Interviewer: We start with a nanobody against an Hpt domain-containing protein from Cryobacterium.

Target: MTREEGAHLEQAALRDLDEQLGGDSVPQQRFVGDFVALWGVRTERLERALDHAHLHDADVVLLSIRSTSRMLGAVRLEAEAALMHRAVLRGDVSVARAHLPRLCSLGTEACRDLKAHFSL

Starting nanobody: QVKLQQSGGGLVQPGGSLRLSCAASESFSYGYSMGWYRQAPGNQRELVATIIDDGSTNYADSVKGRFTISRDNAKNTVYLQMNNLEPGDTAVYYCNLIIATRGDGALDYWGQGTQVTVSS

Structure prediction before any mutation:
Amino acid sequence: MTREEGAHLEQAALRDLDEQLGGDSVPQQRFVGDFVALWGVRTERLERALDHAHLHDADVVLLSIRSTSRMLGAVRLEAEAALMHRAVLRGDVSVARAHLPRLCSLGTEACRDLKAHFSL
Amino acid sequence: QVKLQQSGGGLVQPGGSLRLSCAASESFSYGYSMGWYRQAPGNQRELVATIIDDGSTNYADSVKGRFTISRDNAKNTVYLQMNNLEPGDTAVYYCNLIIATRGDGALDYWGQGTQVTVSS
């Protein structure tokens, strides 16, 4: 799938994020900046958790990815993370790991879009 | 902040049933995972059952078909129905709640533990 009308970000979600953060653009930019800065660390942690079948750690990382993706309107990233999360819940490590390349690709695209949108 | 209050447990004969409850002090609609772990003396804490925010559940192989995890959102309470109990189910049972944060990581909460003893 190409970028959804040129982006993976829903404007309604970005507006809702602003409202949730009290309407101050500084907290919004910080939230977005943290997401971008932590993406590499989160994917590395997730990969290690899956490699060692540490499913509690995988659960933690995937909950974080799902929640922050939803708040940012990264709908495709959220959907892929949800598929991985359900596989982790079942203990199906190999299925969960099979989603990792697409998750990483979608997250990298989301980070690029967020950097462009917020001039990071 | 979030407190987990466990109830239930006790002494039961093999083949008996118990229901454990875990009430959270706050409500959650998205971005959480709840579960039950158990720890027998000298052993590491092991997963028993989980339920995540979309209603998906998972069980350890040793309890499949005997234990059922469920959630009552109105009461912010998770239950573990334990049927056909065996002496090997003897352990301290812990409720766990993981809540995704808006930024870095997730918050991990544990209940106080409740003893389940299955003896002939």

Numbering each chain sequentially, how does the design sit?

Designer: Nothing here has been made or tested; the structures and binding effects are all predictions. The nanobody lies against the target's helices. In its CDR1, Y30 rests on target S67 and R70, and S33 hydrogen-bonds to D59. In CDR2, D53 and D54 form salt bridges with target R66 and R86, while I52 and N58 meet L89. CDR3 stretches from target H56 and L63 across to F31 and M71.

Interviewer: Is binding better after I98L in the binder's CDR3, or not?

Designer: Not. It's predicted to be worse. I98 sits against target H56, V60 and L63, whereas the mutant finds no reliable placement. Leucine is just as greasy but branches farther out, so shape may matter here.

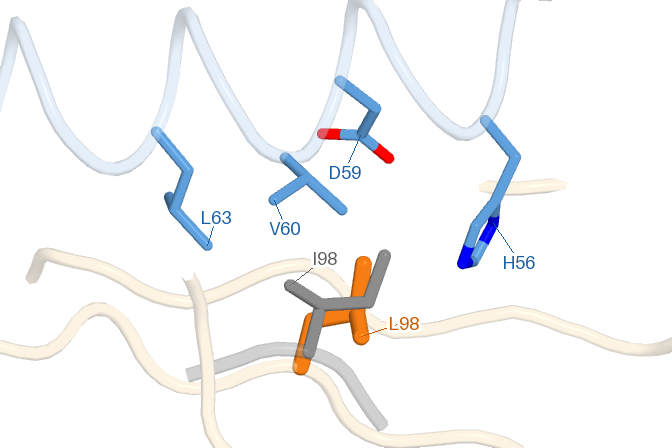
I98L beside target H56, D59, V60 and L63, with the old side chain gray, the new one orange and target residues blue. Throughout, dashed lines are the polar contacts of just the one model drawn; the text goes by what most predictions agree on, which may be fewer bonds.

Interviewer: Should A100V keep, gain or lose binding?

Designer: It's likely to keep it. In CDR3, A100 touches target L63, and valine reaches S64 and S67 as well. Those polar neighbors may offer little reward for extra hydrocarbon. The starting design remains our reference, the best so far.

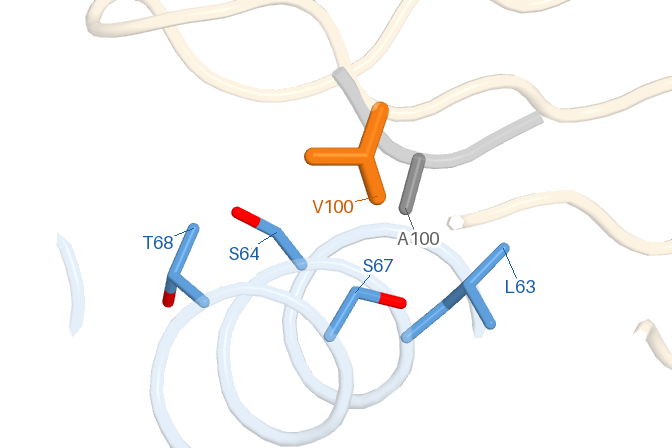
A100V with target L63, S64, S67 and T68.

Interviewer: How would you describe the impact of S33D?

Designer: Negative, most likely. The binder's serine hydrogen-bonds to target D59 and leans on L63; with aspartate, the docking becomes uncertain. Two neighboring negative charges probably repel.

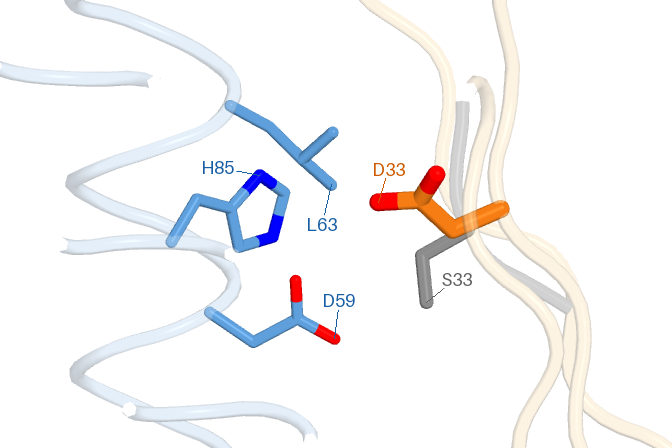
S33D laid onto the earlier pose, near target D59, L63 and H85.

Interviewer: What happens if we go with I98M?

Designer: Nothing really; predicted binding is roughly unchanged. Methionine keeps target H56 and trades V60 and L63 for D59. Elsewhere, binder R102 gains a backbone hydrogen bond to R42, while D104 leaves L38. Flexibility may let methionine adapt where leucine cannot. We keep isoleucine.

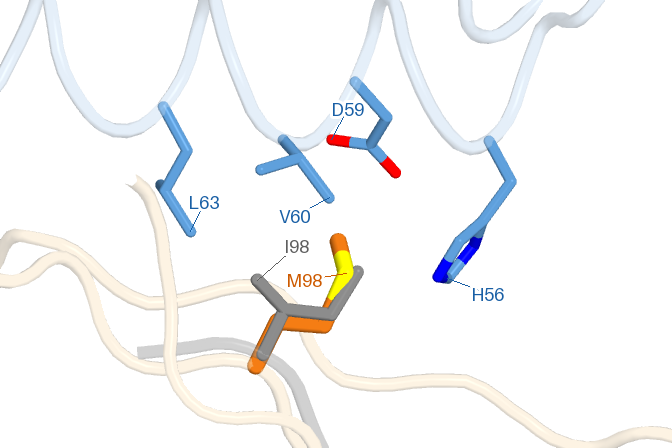
I98M with target H56, D59, V60 and L63.

Interviewer: Does D53Q tend to improve or spoil binding?

Designer: It tends to spoil it in the model. This CDR2 aspartate pairs with target R66, and the mutant has no convincing docked position. Neutral glutamine cannot form that salt bridge, which may explain it.

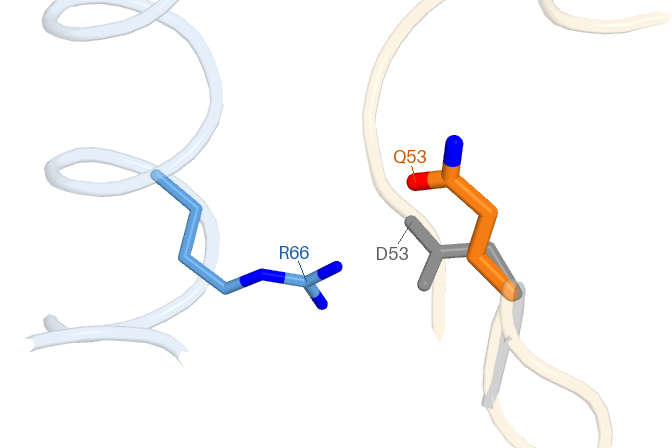
D53Q laid onto the earlier pose, near target R66.

Interviewer: Is binding better after I52R?

Designer: No, the prediction is worse. Binder I52 lies against target H85 and L89, and with arginine the complex cannot be placed reliably. A long, positive side chain probably sits badly near target R66 and R86.

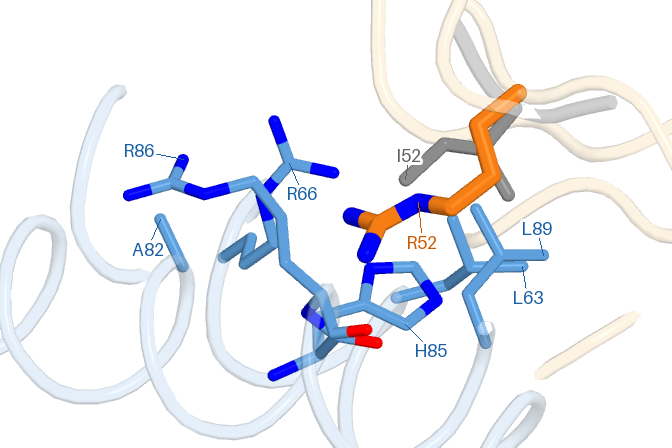
I52R laid onto the earlier pose, near target R66, H85, R86 and L89.

Interviewer: Would N58Y keep, gain or lose binding?

Designer: It's likely to gain. The CDR2 asparagine touches target L89 and R90 and hydrogen-bonds to the L89 backbone. Tyrosine gives up that bond but keeps both neighbors, while binder D104 leaves L38. A broad ring plausibly covers leucine and the arginine stem better. This becomes the reference.

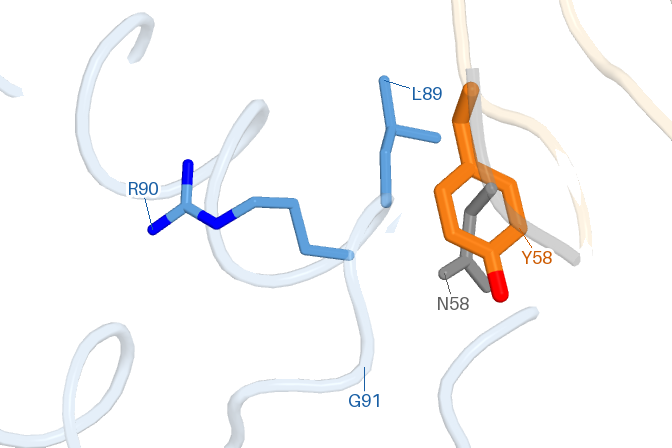
N58Y with target L89, R90 and G91.

Interviewer: What is the impact of Y58V, G103A and D108S together?

Designer: Negligible, most likely. Valine holds target L89 but loses R90. In CDR3, G103 only grazes the target, whereas alanine meets F31, D34 and F35, and its backbone bonds to R42. S108 preserves aspartate's hydrogen bond to H56. Gains and losses may cancel, and the reference stands.

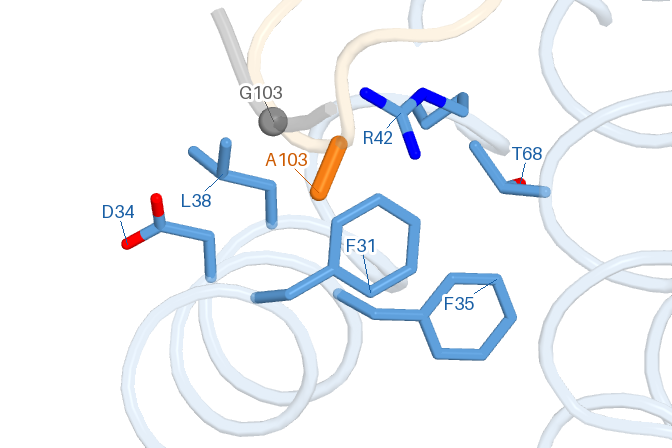
G103A with target F31, D34, F35, L38, R42 and T68.

Interviewer: What happens with G103A alone?

Designer: Predicted binding improves. The local contacts don't explain it: glycine skims target D34, L38 and R42, and alanine has no consistent partner. Elsewhere, binder Y30 settles on R70 and Y37 on H56. Perhaps alanine steadies the loop. It joins N58Y in the reference.

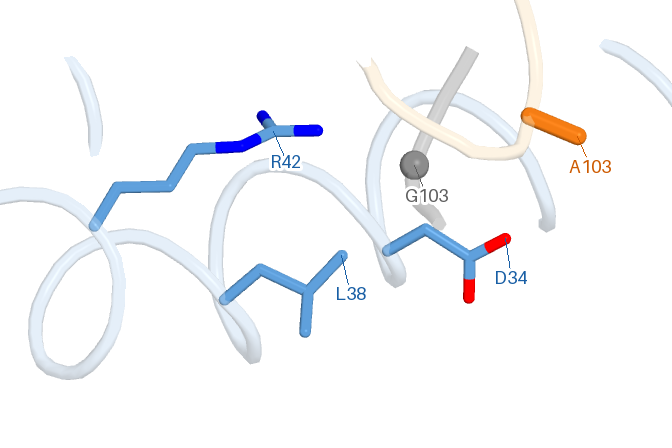
G103A near target D34, L38 and R42.

Interviewer: Do Y32K, S33D and Y58K improve or spoil binding?

Designer: They're predicted to spoil it badly, and no dependable arrangement emerges. Binder Y32 hardly reaches target L63, but S33 bonds to D59, and Y58 covers R86, L89 and R90. Aspartate near aspartate and lysine near arginines could both repel, though we can't divide the blame.

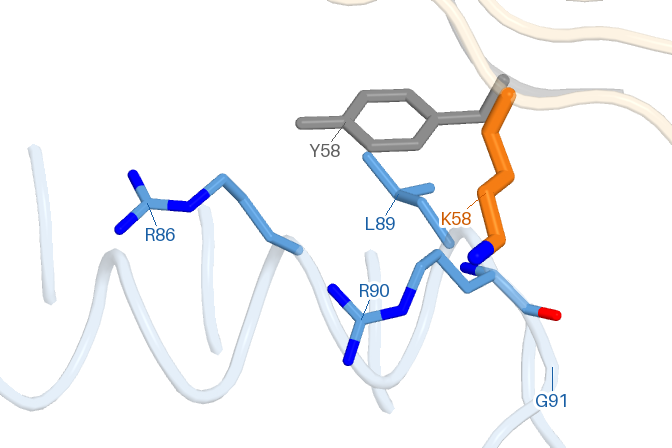
Y58K laid onto the earlier pose, near target R86, L89, R90 and G91.

Interviewer: Is binding better after R102F, or not?

Designer: Not; it's expected to be worse. This CDR3 arginine bonds to the backbone of target Q20 and touches M71. Phenylalanine meets L21 and M71, and binder D104 regains L38. In this setting, the new packing apparently doesn't repay the lost bond, so the reference stays.

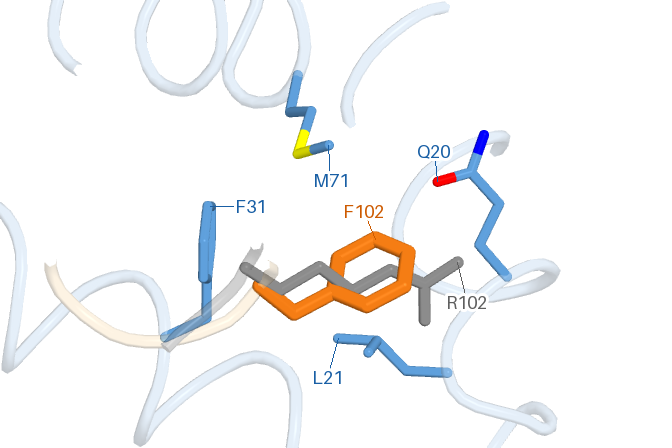
R102F with target Q20, L21, F31 and M71.

Interviewer: Should R102F, G105D and D108S together keep, gain or lose binding?

Designer: They're likely to gain a great deal. F102 again gives up the Q20 bond, but now nestles among target L21, F31 and M71. Where glycine only brushes R42 and S64, D105 forms salt bridges with R42 and R45. S108 retains the H56 hydrogen bond. In the binder's framework, L47 picks up L55 and L89, and Y37 shifts its bond to the H56 backbone, while Y30 and I52 lose contacts.

Since R102F alone fares worse, its companions matter. The salt bridges may position the loop for the ring, but neither companion is isolated. All three swaps enter the reference.

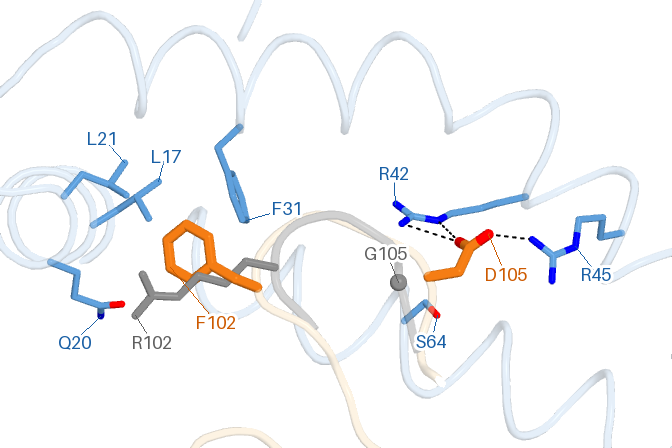
R102F and G105D with target L17, Q20, L21, F31, R42, R45 and S64.

Interviewer: How would you describe the impact of F102A?

Designer: Negative, most likely. The ring fills the space between target L21, F31 and M71, while alanine scarcely reaches F31, T68 and M71. That suggests hydrophobic bulk pays in this version of the loop.

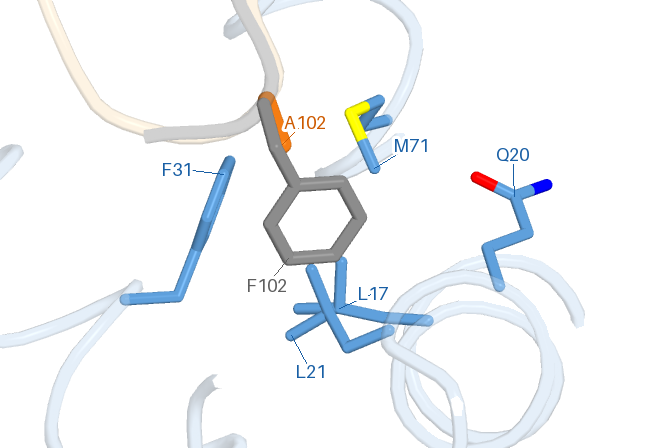
F102A with target L17, Q20, L21, F31 and M71.

Interviewer: What happens if we go with Y58W, I98V and D105G?

Designer: Predicted binding gets much weaker, and the nanobody shifts. Tryptophan keeps only target L89, and valine only L63. Glycine exchanges the R42 and R45 salt bridges for a backbone bond to S64. Binder S33 and Y37 lose their grip too, though Y30 and D53 regain partners. Several anchors go at once, so no single swap takes the blame.

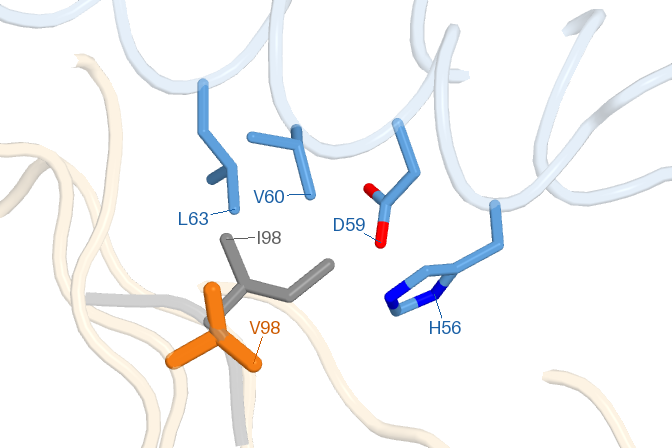
I98V with target H56, D59, V60 and L63.

Interviewer: Does Y30S improve or spoil binding?

Designer: It seems to do neither in the model. In the reference, this CDR1 tyrosine has no lasting hold on the target, and serine has none either, so there is probably little to lose. Tyrosine stays.

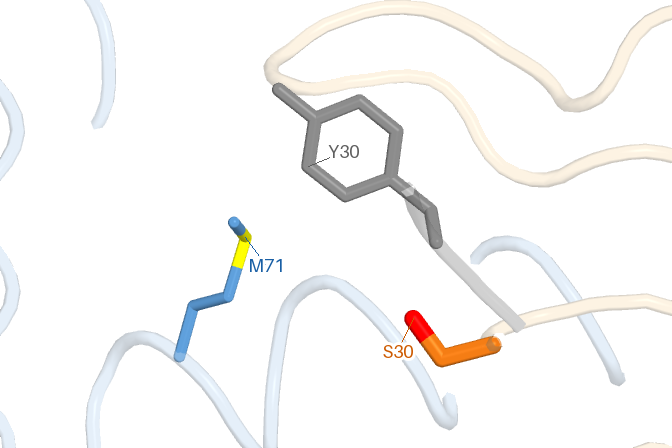
Y30S near target M71.

Interviewer: Is binding better after Y58V alone?

Designer: No, it's predicted to be far worse. Valine still touches target L89 and R90 but loses R86. Binder Y37 and L47 come away from H56 and L55, although D53 regains R66. The ring may brace this whole side of the interface. The earlier mutant with valine holds level, possibly because G103A compensates there.

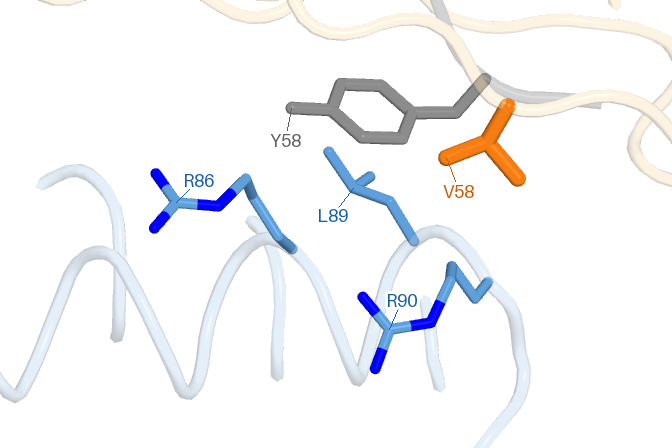
Y58V with target R86, L89 and R90.

Interviewer: Would S33N, T50K and N96F keep, gain or lose binding?

Designer: They're likely to lose a lot. N33 keeps serine's bond to target D59. In CDR2, K50 keeps threonine's L89 contact and adds a salt bridge to D59. In CDR3, F96 rests on H56, which asparagine only grazes. Yet binder L47 loses L55 and L89, and Y37's bond moves off the H56 backbone. Three larger side chains may crowd the framework away, however attractive each contact looks.

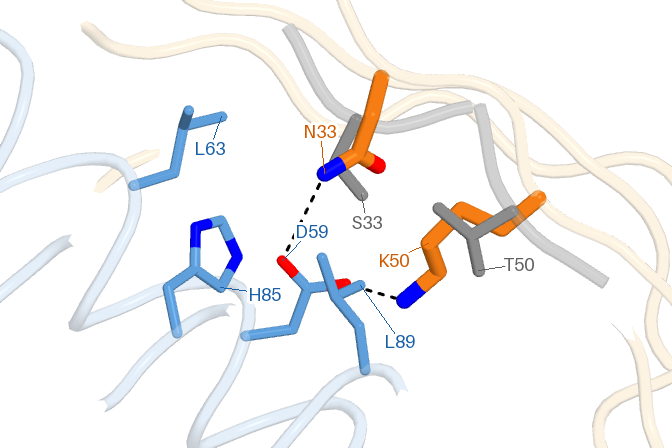
S33N and T50K with target D59, L63, H85 and L89.

Interviewer: What is the impact of Y32N, I52L and Y58W?

Designer: Strongly negative, most likely. Binder positions 32 and 52 make little contact before or after. Tryptophan holds target L89 but misses R86 and R90, and the links from binder S33 to D59, Y37 to the H56 backbone and L47 to L55 vanish. Tryptophan is a suspect, but never appears alone.

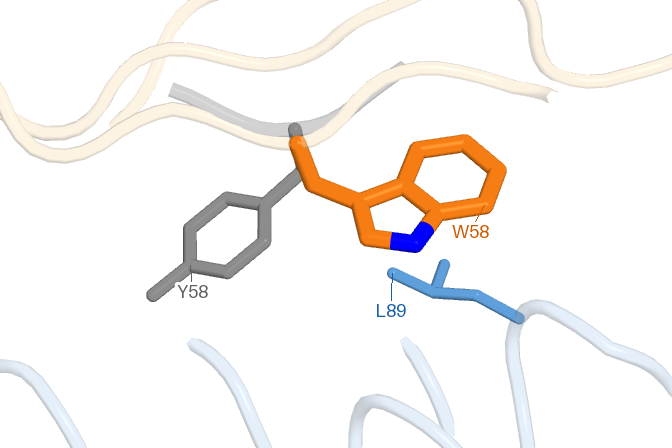
Y58W near target L89, with the old binder laid onto the new pose.

Interviewer: Which design comes out best overall?

Designer: The one carrying N58Y, R102F, G103A, G105D and D108S. It is predicted to bind far better than the start, with a confidently modelled interface.

Final nanobody: QVKLQQSGGGLVQPGGSLRLSCAASESFSYGYSMGWYRQAPGNQRELVATIIDDGSTYYADSVKGRFTISRDNAKNTVYLQMNNLEPGDTAVYYCNLIIATFADDALSYWGQGTQVTVSS

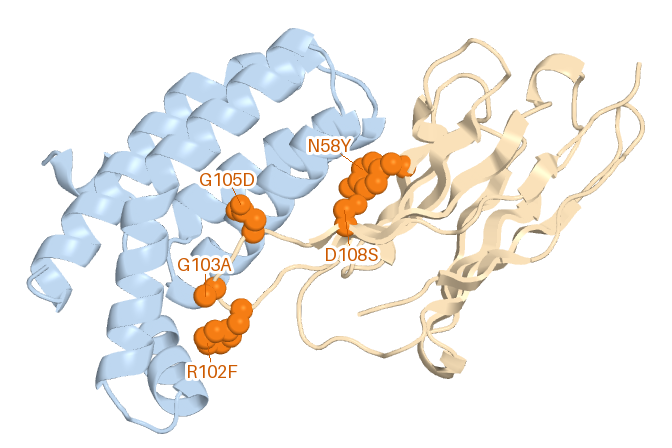
The final complex, with the target pale blue, the binder pale orange and side chains that differ from the start as orange spheres.

Interviewer: What does this target want from a binder?

Designer: The predictions favor tyrosine at binder position 58, spread across target R86, L89 and R90, and isoleucine at 98 against H56, D59, V60 and L63, with methionine tolerated. They favor small, neutral serine at 33 beside D59, and framework Y37 and L47 seated on H56 and L55. Farther along CDR3, they favor alanine at 103 and a combination: phenylalanine at 102 among L21, F31 and M71, aspartate at 105 facing R42 and R45, and serine at 108 bonding to H56.

They argue against aspartate at 33, arginine at 52, glutamine at 53, leucine at 98 and shrinking the rings at 58 or 102. Phenylalanine at 102 is favored only with its companion swaps, and added bulk is suspect wherever it lifts the framework off the target.